Mutating a nanobody against a bacterial flavin reductase-like protein

The target was a bacterial flavin reductase-like domain-containing protein, possibly just one domain of it.

Target sequence: MHYQAGSDPRTLRDALGCFATGVTVVTTLDKAGRPVGLTANSFSSVSLDPPLILFCLARSSTNVDRFRQAEHFAINVLHIGQQPTSGVFARSQADRFQDVAWETWDTGAPILSGALASFECGTEQIVEAGDHLVIIGRVRRARFEPRRDPLLYFRGKYRRLHFS

The site combined helices, strands and loops, with hydrophobic patches and exposed backbone bordered by several basic side chains. The binder was a 120-residue nanobody (VHH).

Starting sequence: QVQLQESGGGLVQAGGSLRLSCAASGSDYDFLSMDWDRQAPGKQRELVATIFNDGSTKYADSVKGRFTISRDNAKNTVYLQMNSLKPEDTAVYYCNAPYLEPHFDSTEYWGQGTQVTVSS

Folding the sequences together gives this model.
Amino acid sequence: MHYQAGSDPRTLRDALGCFATGVTVVTTLDKAGRPVGLTANSFSSVSLDPPLILFCLARSSTNVDRFRQAEHFAINVLHIGQQPTSGVFARSQADRFQDVAWETWDTGAPILSGALASFECGTEQIVEAGDHLVIIGRVRRARFEPRRDPLLYFRGKYRRLHFS
Amino acid sequence: QVQLQESGGGLVQAGGSLRLSCAASGSDYDFLSMDWDRQAPGKQRELVATIFNDGSTKYADSVKGRFTISRDNAKNTVYLQMNSLKPEDTAVYYCNAPYLEPHFDSTEYWGQGTQVTVSS
Repeated sequence: MHYQAGSDPRTLRDALGCFATGVTVVTTLDKAGRPVGLTANSFSSVSLDPPLILFCLARSSTNVDRFRQAEHFAINVLHIGQQPTSGVFARSQADRFQDVAWETWDTGAPILSGALASFECGTEQIVEAGDHLVIIGRVRRARFEPRRDPLLYFRGKYRRLHFS
Repeated sequence: QVQLQESGGGLVQAGGSLRLSCAASGSDYDFLSMDWDRQAPGKQRELVATIFNDGSTKYADSVKGRFTISRDNAKNTVYLQMNSLKPEDTAVYYCNAPYLEPHFDSTEYWGQGTQVTVSS
């Protein structure tokens, strides 16, 4: 299957889906100090020195202003047992945090309890890029769980690791 | 294009039962969950029941023990079995399906709703 610019974006999405990813929930606080989160799999490393990571957020998202204005945010990498968590944060419901255990570290950004990894960030840079924002964060603190398998996403489907 | 179509609503006496269906079409991806929400006149929309991709379920406290969500993957259809209906269950019931765009963020799809009316 081939994609050409200006054609049906579905073919481009299918091509992007060939690159397997984890699944994340990105979290912050709104101006009233209420927790905000959404499911995304646009996570990438950027730099080790300074320590930078990114995610991408649709400009049409109901959360766009909250992240555009946020001084801090977190990226929470989900483990294989957290499929329900990925579903909870994929909804536009205003209070998703009643169903998921979370804590705070240094910034107030919600850290999802038991995630495979969490990265607490200060917002470093926001770049307008077509129909998305690229949100770059400077990592202040991170935690990972060494003994759990990731929740994977490949060709639009949840997957799990298989070791041979 | 993803479309969600609800059916099965109607008028029923208190204590009765109804089964709602939500058929999904046009989807190339797994949904992260399939949900039923409801909105009564003058009230905010509330989540009623969820079935997640791994088959686990969650219910609002007001419907626990009376409502059961289930899924038939072969038909790409989600059901809400509503038993022991009360006048307070009167609402428009909406099917909702979030999914994750590859390498982006989540998106939601909504049906147009089906009316459930429970008379006393």

Numbering runs sequentially along each chain and follows no antibody scheme. All structures and binding effects here were computed, not measured, and may be mistaken. Each candidate was built on the best design so far, called the parent.

Candidate 1. P102->Y + S106->R changed CDR3, where P102 grazed the target's R13, L16, G17 and N41, and S106 lay against target A90 and paired backbones with T39. After these mutations, the binder was predicted to hold the target more loosely than the parent did. No reliable bound arrangement emerged. Either large side chain could have crowded the loop, but their effects could not be separated.

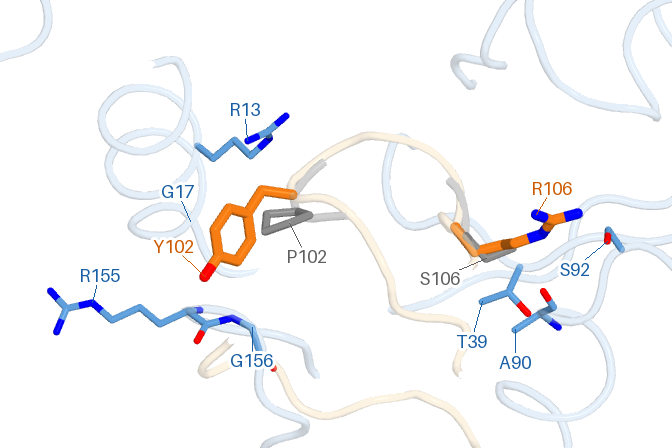
P102->Y + S106->R near target R13, G17, T39 and A90, with old side chains gray, new ones orange and target residues blue. Here and below, any dashes link polar atoms that lie close in one sampled model; the text counts only contacts that most of the models share.

Candidate 2. F52->I replaced a CDR2 ring that rested on the target's P84, G87 and V88. Taken alone, this variant was expected to bind less tightly than the parent. Isoleucine only skimmed those residues, and hydrogen bonds from binder D54 to target Q83 and binder N96 to target R91 disappeared. A broad ring probably covered this helical surface better than a short, branched chain could.

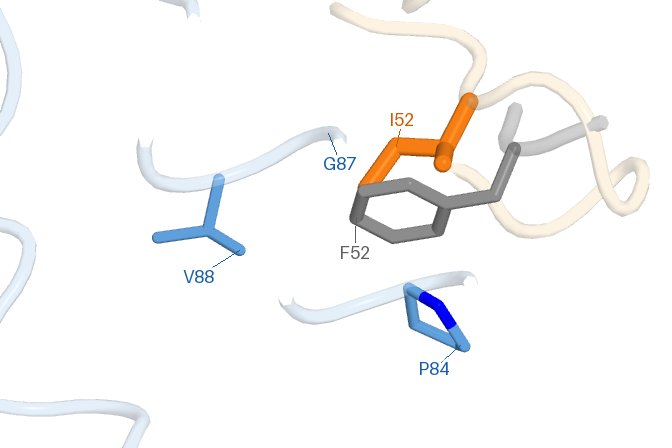
F52->I beside target P84, G87 and V88.

Candidate 3. H103->T altered a CDR3 histidine that touched the target's L16, F19 and T21, hydrogen bonded to the backbone of L16 and F19, and bonded to N41 through its own backbone. The variant probably bound worse, according to the prediction. Threonine kept only the L16 contact and the N41 bond, and was presumably too short to reach the backbone groups that the imidazole had satisfied.

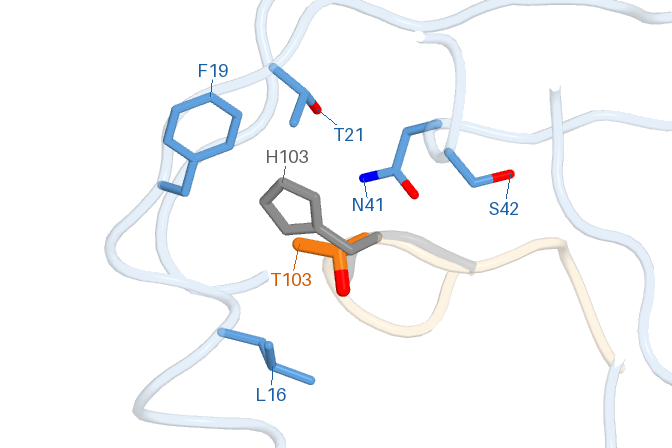
H103->T with target L16, F19, T21 and N41.

Candidate 4. N53->S shortened a CDR2 residue lying against the target's Y158. With serine there, the modelled grip was looser than the parent's. S53 still touched Y158 and even added a hydrogen bond to target Q83, so the contacts did not explain the decline.

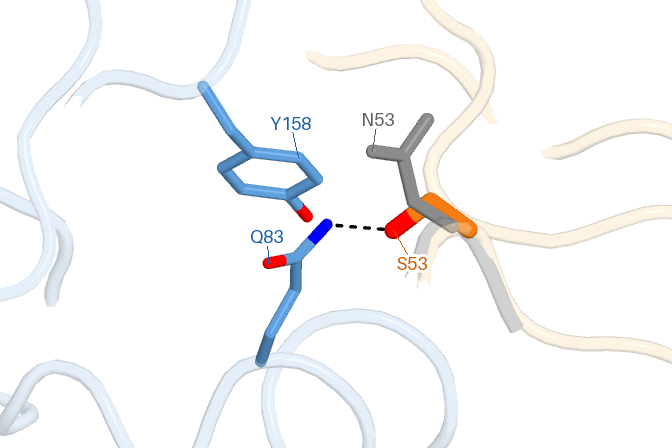
N53->S with target Q83 and Y158.

Candidate 5. P98->N swapped a CDR3 proline that sat against the target's A90. By itself, this mutation was predicted to tighten binding, and the variant became the parent. N98 touched both A90 and R91, while binder S33 gained a hydrogen bond to the backbone of target G87, although binder E108 lost some contacts. Removing proline's constraint may have let the binder settle against this helix.

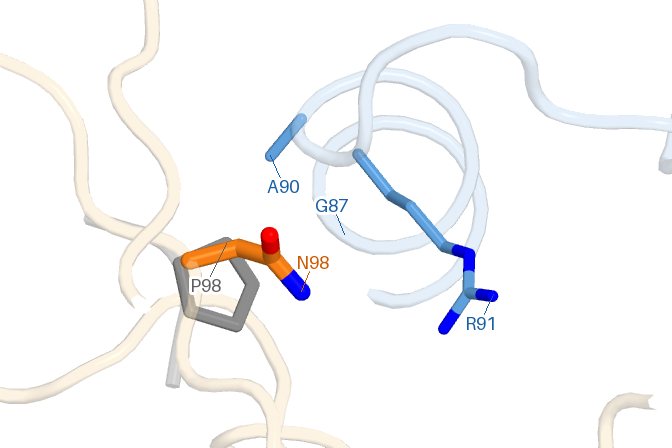
P98->N near target G87, A90 and R91.

Candidate 6. N53->I + E101->T replaced a CDR2 residue now touching the target's Q83 and Y158, and a CDR3 glutamate salt bridged to target R13. Computed binding was probably worse, so the parent stayed. I53 kept the same neighbors, but T101 touched R13 without a charge to pair with it, and binder D54 lost its bond to Q83. The missing salt bridge was a plausible cause, though position 53 had already proved sensitive.

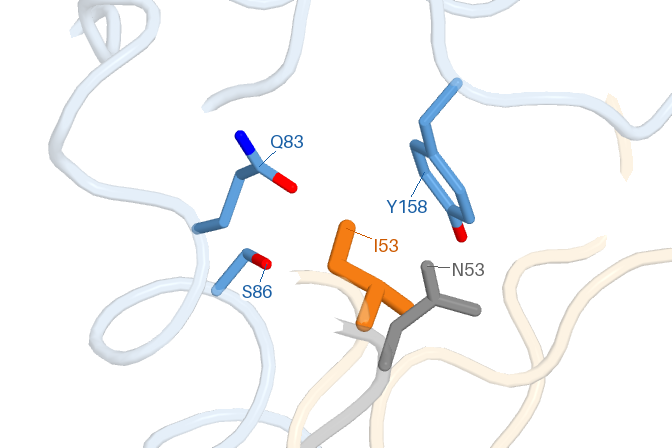
N53->I with target Q83, S86 and Y158.

Candidate 7. D30->E lengthened a CDR1 acid that formed a salt bridge with the target's K157. Afterwards, the binder was predicted to hold on about as tightly as the parent, which was retained. E30 gave up the bridge but touched K157 and hydrogen bonded to the backbone of target G156 and Y158, apparently an even trade.

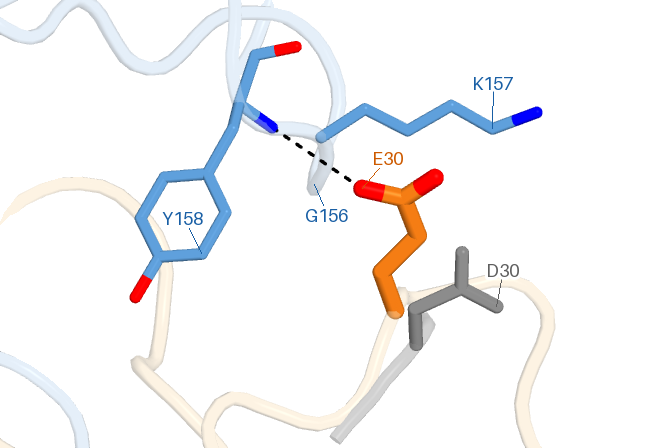
D30->E with target G156, K157 and Y158.

Candidate 8. D105->Q changed a CDR3 residue that contacted the target's L38 and A40 and hydrogen bonded to the backbone of A58. On its own, it was expected to bind about as tightly as the parent and was not kept. Q105 preserved those interactions, added contact with L57 and A58, and bonded to target H132. Losses elsewhere, including binder S33's bond to target G87, may have offset the extra reach.

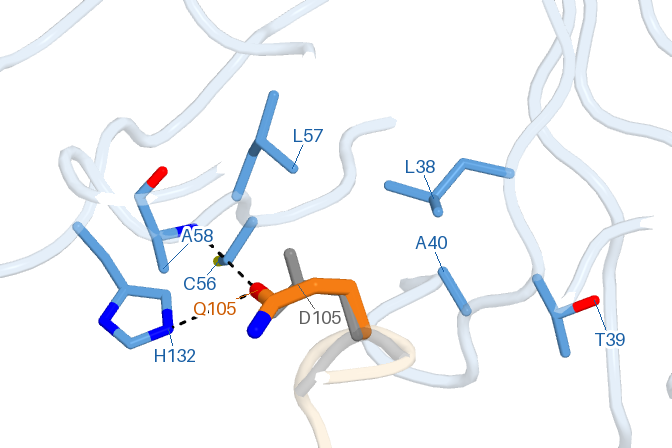
D105->Q among target L38, A40, L57, A58 and H132.

Candidate 9. Y29->D + D105->Q combined that CDR3 mutation with replacement of a CDR1 tyrosine, which touched the target's R155 and G156 and hydrogen bonded to D14. The pair was predicted to bind better and became the parent. D29 touched only G156, Q105 made the same contacts as in candidate 8, and binder F104 gained a backbone bond with target S42. Since D105->Q alone had been neutral, Y29->D seemed to matter, at least in this combination. An acid might suit the nearby R155 and K157, though no salt bridge from D29 appeared.

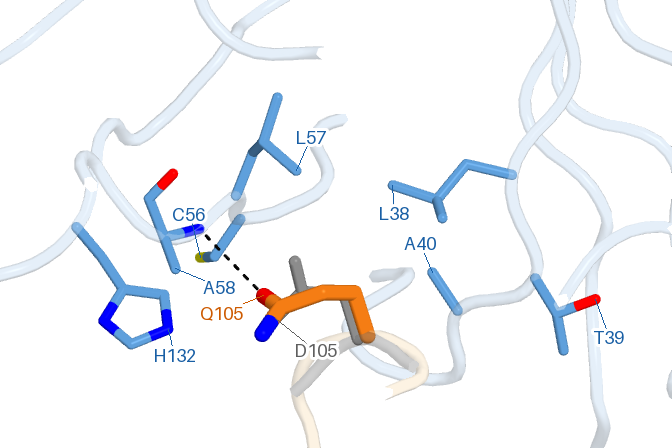
D105->Q with target L38, A40, A58 and H132.

Candidate 10. S56->L + F104->R altered a CDR2 serine that brushed the target's P84, and a CDR3 phenylalanine that leaned on target H132 while its backbone bonded to N41 and S42. After both mutations, the predicted hold was looser than the parent's. L56 made fuller contact with P84 and R104 hydrogen bonded to H132, but the S42 bond vanished, as did bonds from binder L32 and N53 to target Q83. Either mutation might have shifted the fit.

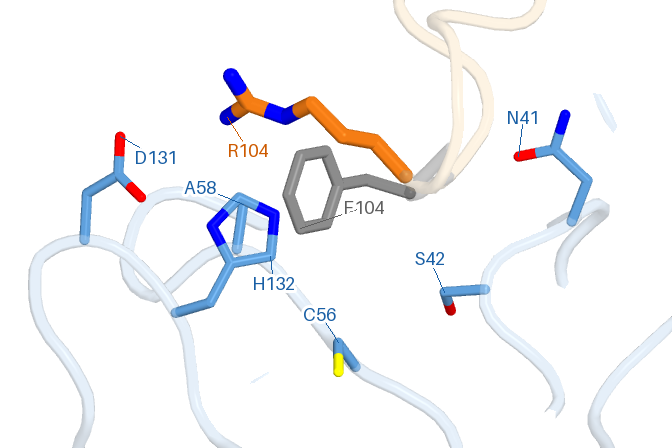
F104->R with target N41, S42 and H132.

Candidate 11. D30->E returned on the newer parent, where D30 bonded to the backbone of target G156 and Y158 and formed a salt bridge with K157. Taken alone, it was again expected to bind about as tightly as the parent, and was set aside. E30 kept the backbone bonds and moved its bridge to target R159, while binder L32 and N53 lost their bonds to Q83. This basic stretch seemed to accept either acid.

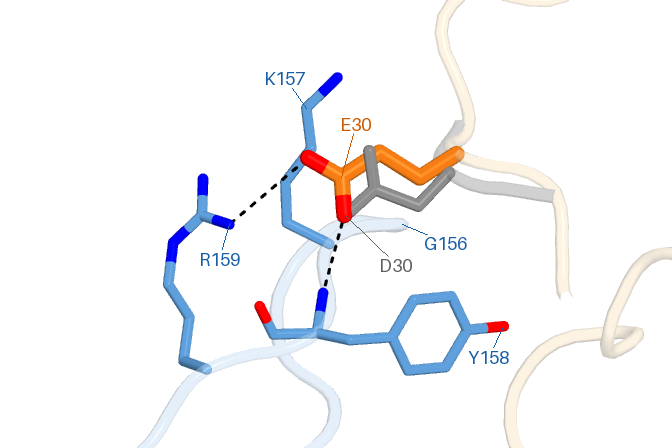
D30->E with target G156, K157, Y158 and R159.

Candidate 12. D30->E + T107->V paired the same swap of the K157-bridging aspartate with a mutation at a CDR3 threonine that had no lasting target contact. The variant probably bound better, by prediction, and became the parent. E30 again bridged to target R159, this time without loss of the Q83 bonds, and binder N98 regained contact with target R91. V107 made no lasting contact either. Given candidate 11, valine likely helped indirectly, perhaps by steadying CDR3, but it was never tested alone.

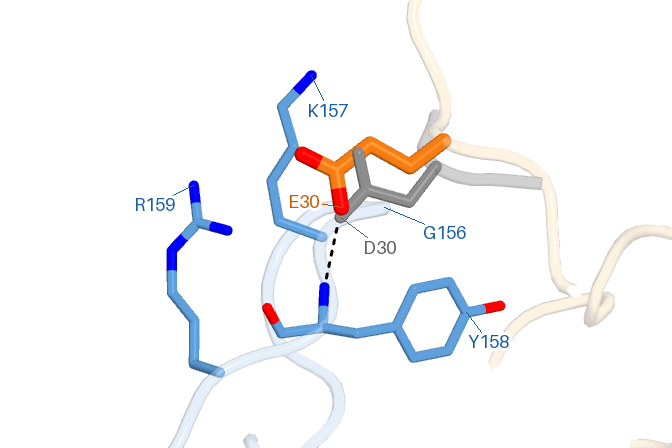
D30->E alongside target G156, K157, Y158 and R159.

Candidate 13. D28->E extended a CDR1 residue whose backbone hydrogen bonded to the target's K157. After this mutation, the modelled hold was about as tight as that of the parent, which stayed. E28 had no persistent target contact, suggesting that the bond had contributed little.

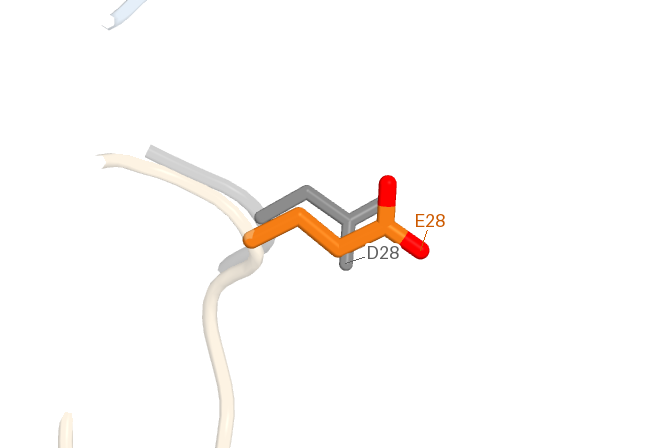
D28->E, with no target residue near enough to be drawn.

Candidate 14. L100->F enlarged a CDR3 leucine nestled among the target's T39, A40, N41, Y153 and Y158. By itself, the variant was expected to bind less tightly than the parent. F100 kept those neighbors and also reached V23, but the salt bridge from binder E30 to target R159 and the bond from binder N96 to target R91 were lost. The ring may have been too bulky for this pocket, displacing other parts of the binder.

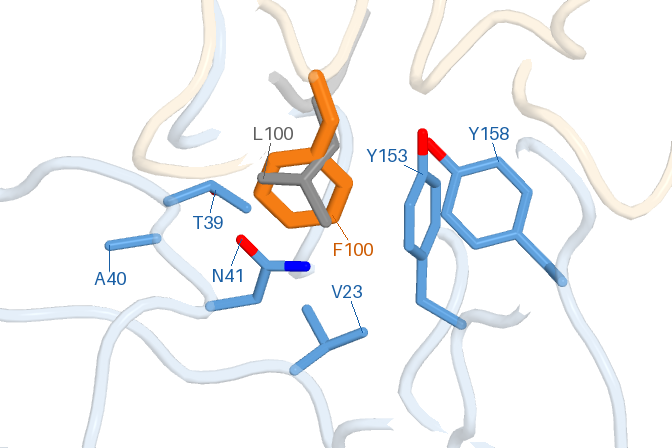
L100->F among target V23, T39, A40, N41, Y153 and Y158.

Candidate 15. N96->T + P102->A changed two CDR3 residues: N96 hydrogen bonded to the target's R91, and P102 touched target R13 and Y153. Predicted binding was probably about equal, and the parent was kept. T96 had no lasting contact and A102 retained only Y153, while binder L100 reached target V23. Neither original side chain looked essential, although opposing effects could have cancelled.

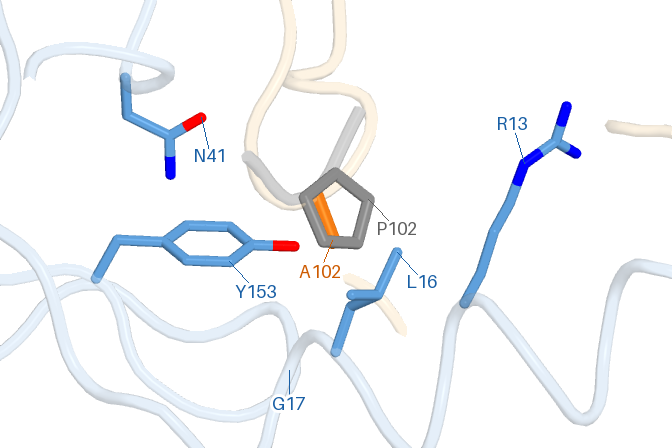
P102->A near target R13 and Y153.

Candidate 16. L32->I + E101->W replaced a CDR1 leucine, which touched the target's S86, A90 and Y158 and bonded to Q83 through its backbone, and the CDR3 glutamate paired with target R13. With both mutations, the binder was predicted to hold on more loosely than the parent. I32 kept its packing but lost the Q83 bond, W101 touched R13 without a salt bridge, and binder E30 lost its bridge to R159. As in candidate 6, removing the charge at 101 may have hurt, but the second mutation left that uncertain.

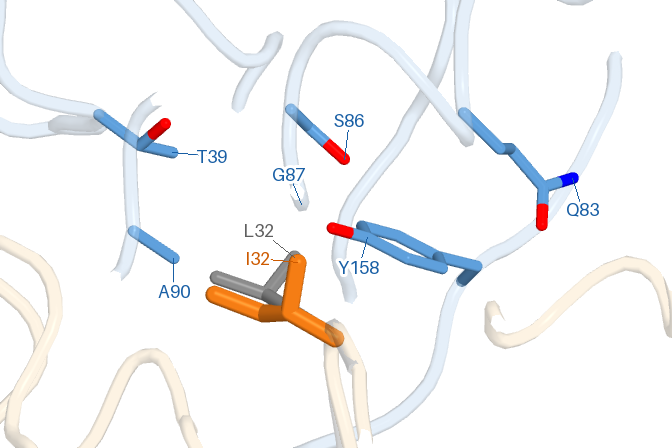
L32->I with target Q83, S86, A90 and Y158.

The best design overall was candidate 12, carrying Y29->D + D30->E + P98->N + D105->Q + T107->V. It was predicted to bind far better than the starting nanobody, with a confidently modelled interface.

Final sequence: QVQLQESGGGLVQAGGSLRLSCAASGSDDEFLSMDWDRQAPGKQRELVATIFNDGSTKYADSVKGRFTISRDNAKNTVYLQMNSLKPEDTAVYYCNANYLEPHFQSVEYWGQGTQVTVSS

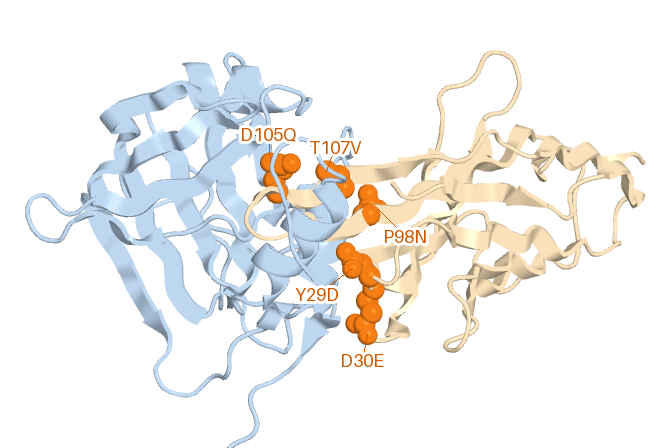
The final complex, with the target pale blue, the binder pale orange and side chains that differ from the start as orange spheres.

Overall, the predictions favored a binder whose CDR3 followed the target's T39 to S42 stretch through backbone bonds from positions 103, 104 and 106. Single mutations supported a histidine at binder position 103 to reach target L16 and F19, a leucine at 100 beside target Y153 and Y158, and an aromatic ring at 52 over target P84, G87 and V88. They also favored asparagine at 53 and 98.

Around that core, the favored design met the target's basic residues with acids: binder E30 faced R159, E101 faced R13, and D35 and D37, which were never varied, faced R91. Binder D29, Q105 and V107 were favored only in combinations. The predictions argued against shrinking 52, 53 or 103 and against a ring at 100. Less certainly, they discouraged removing the charge at 101, enlarging 102 and 106 together, or pairing leucine at 56 with arginine at 104.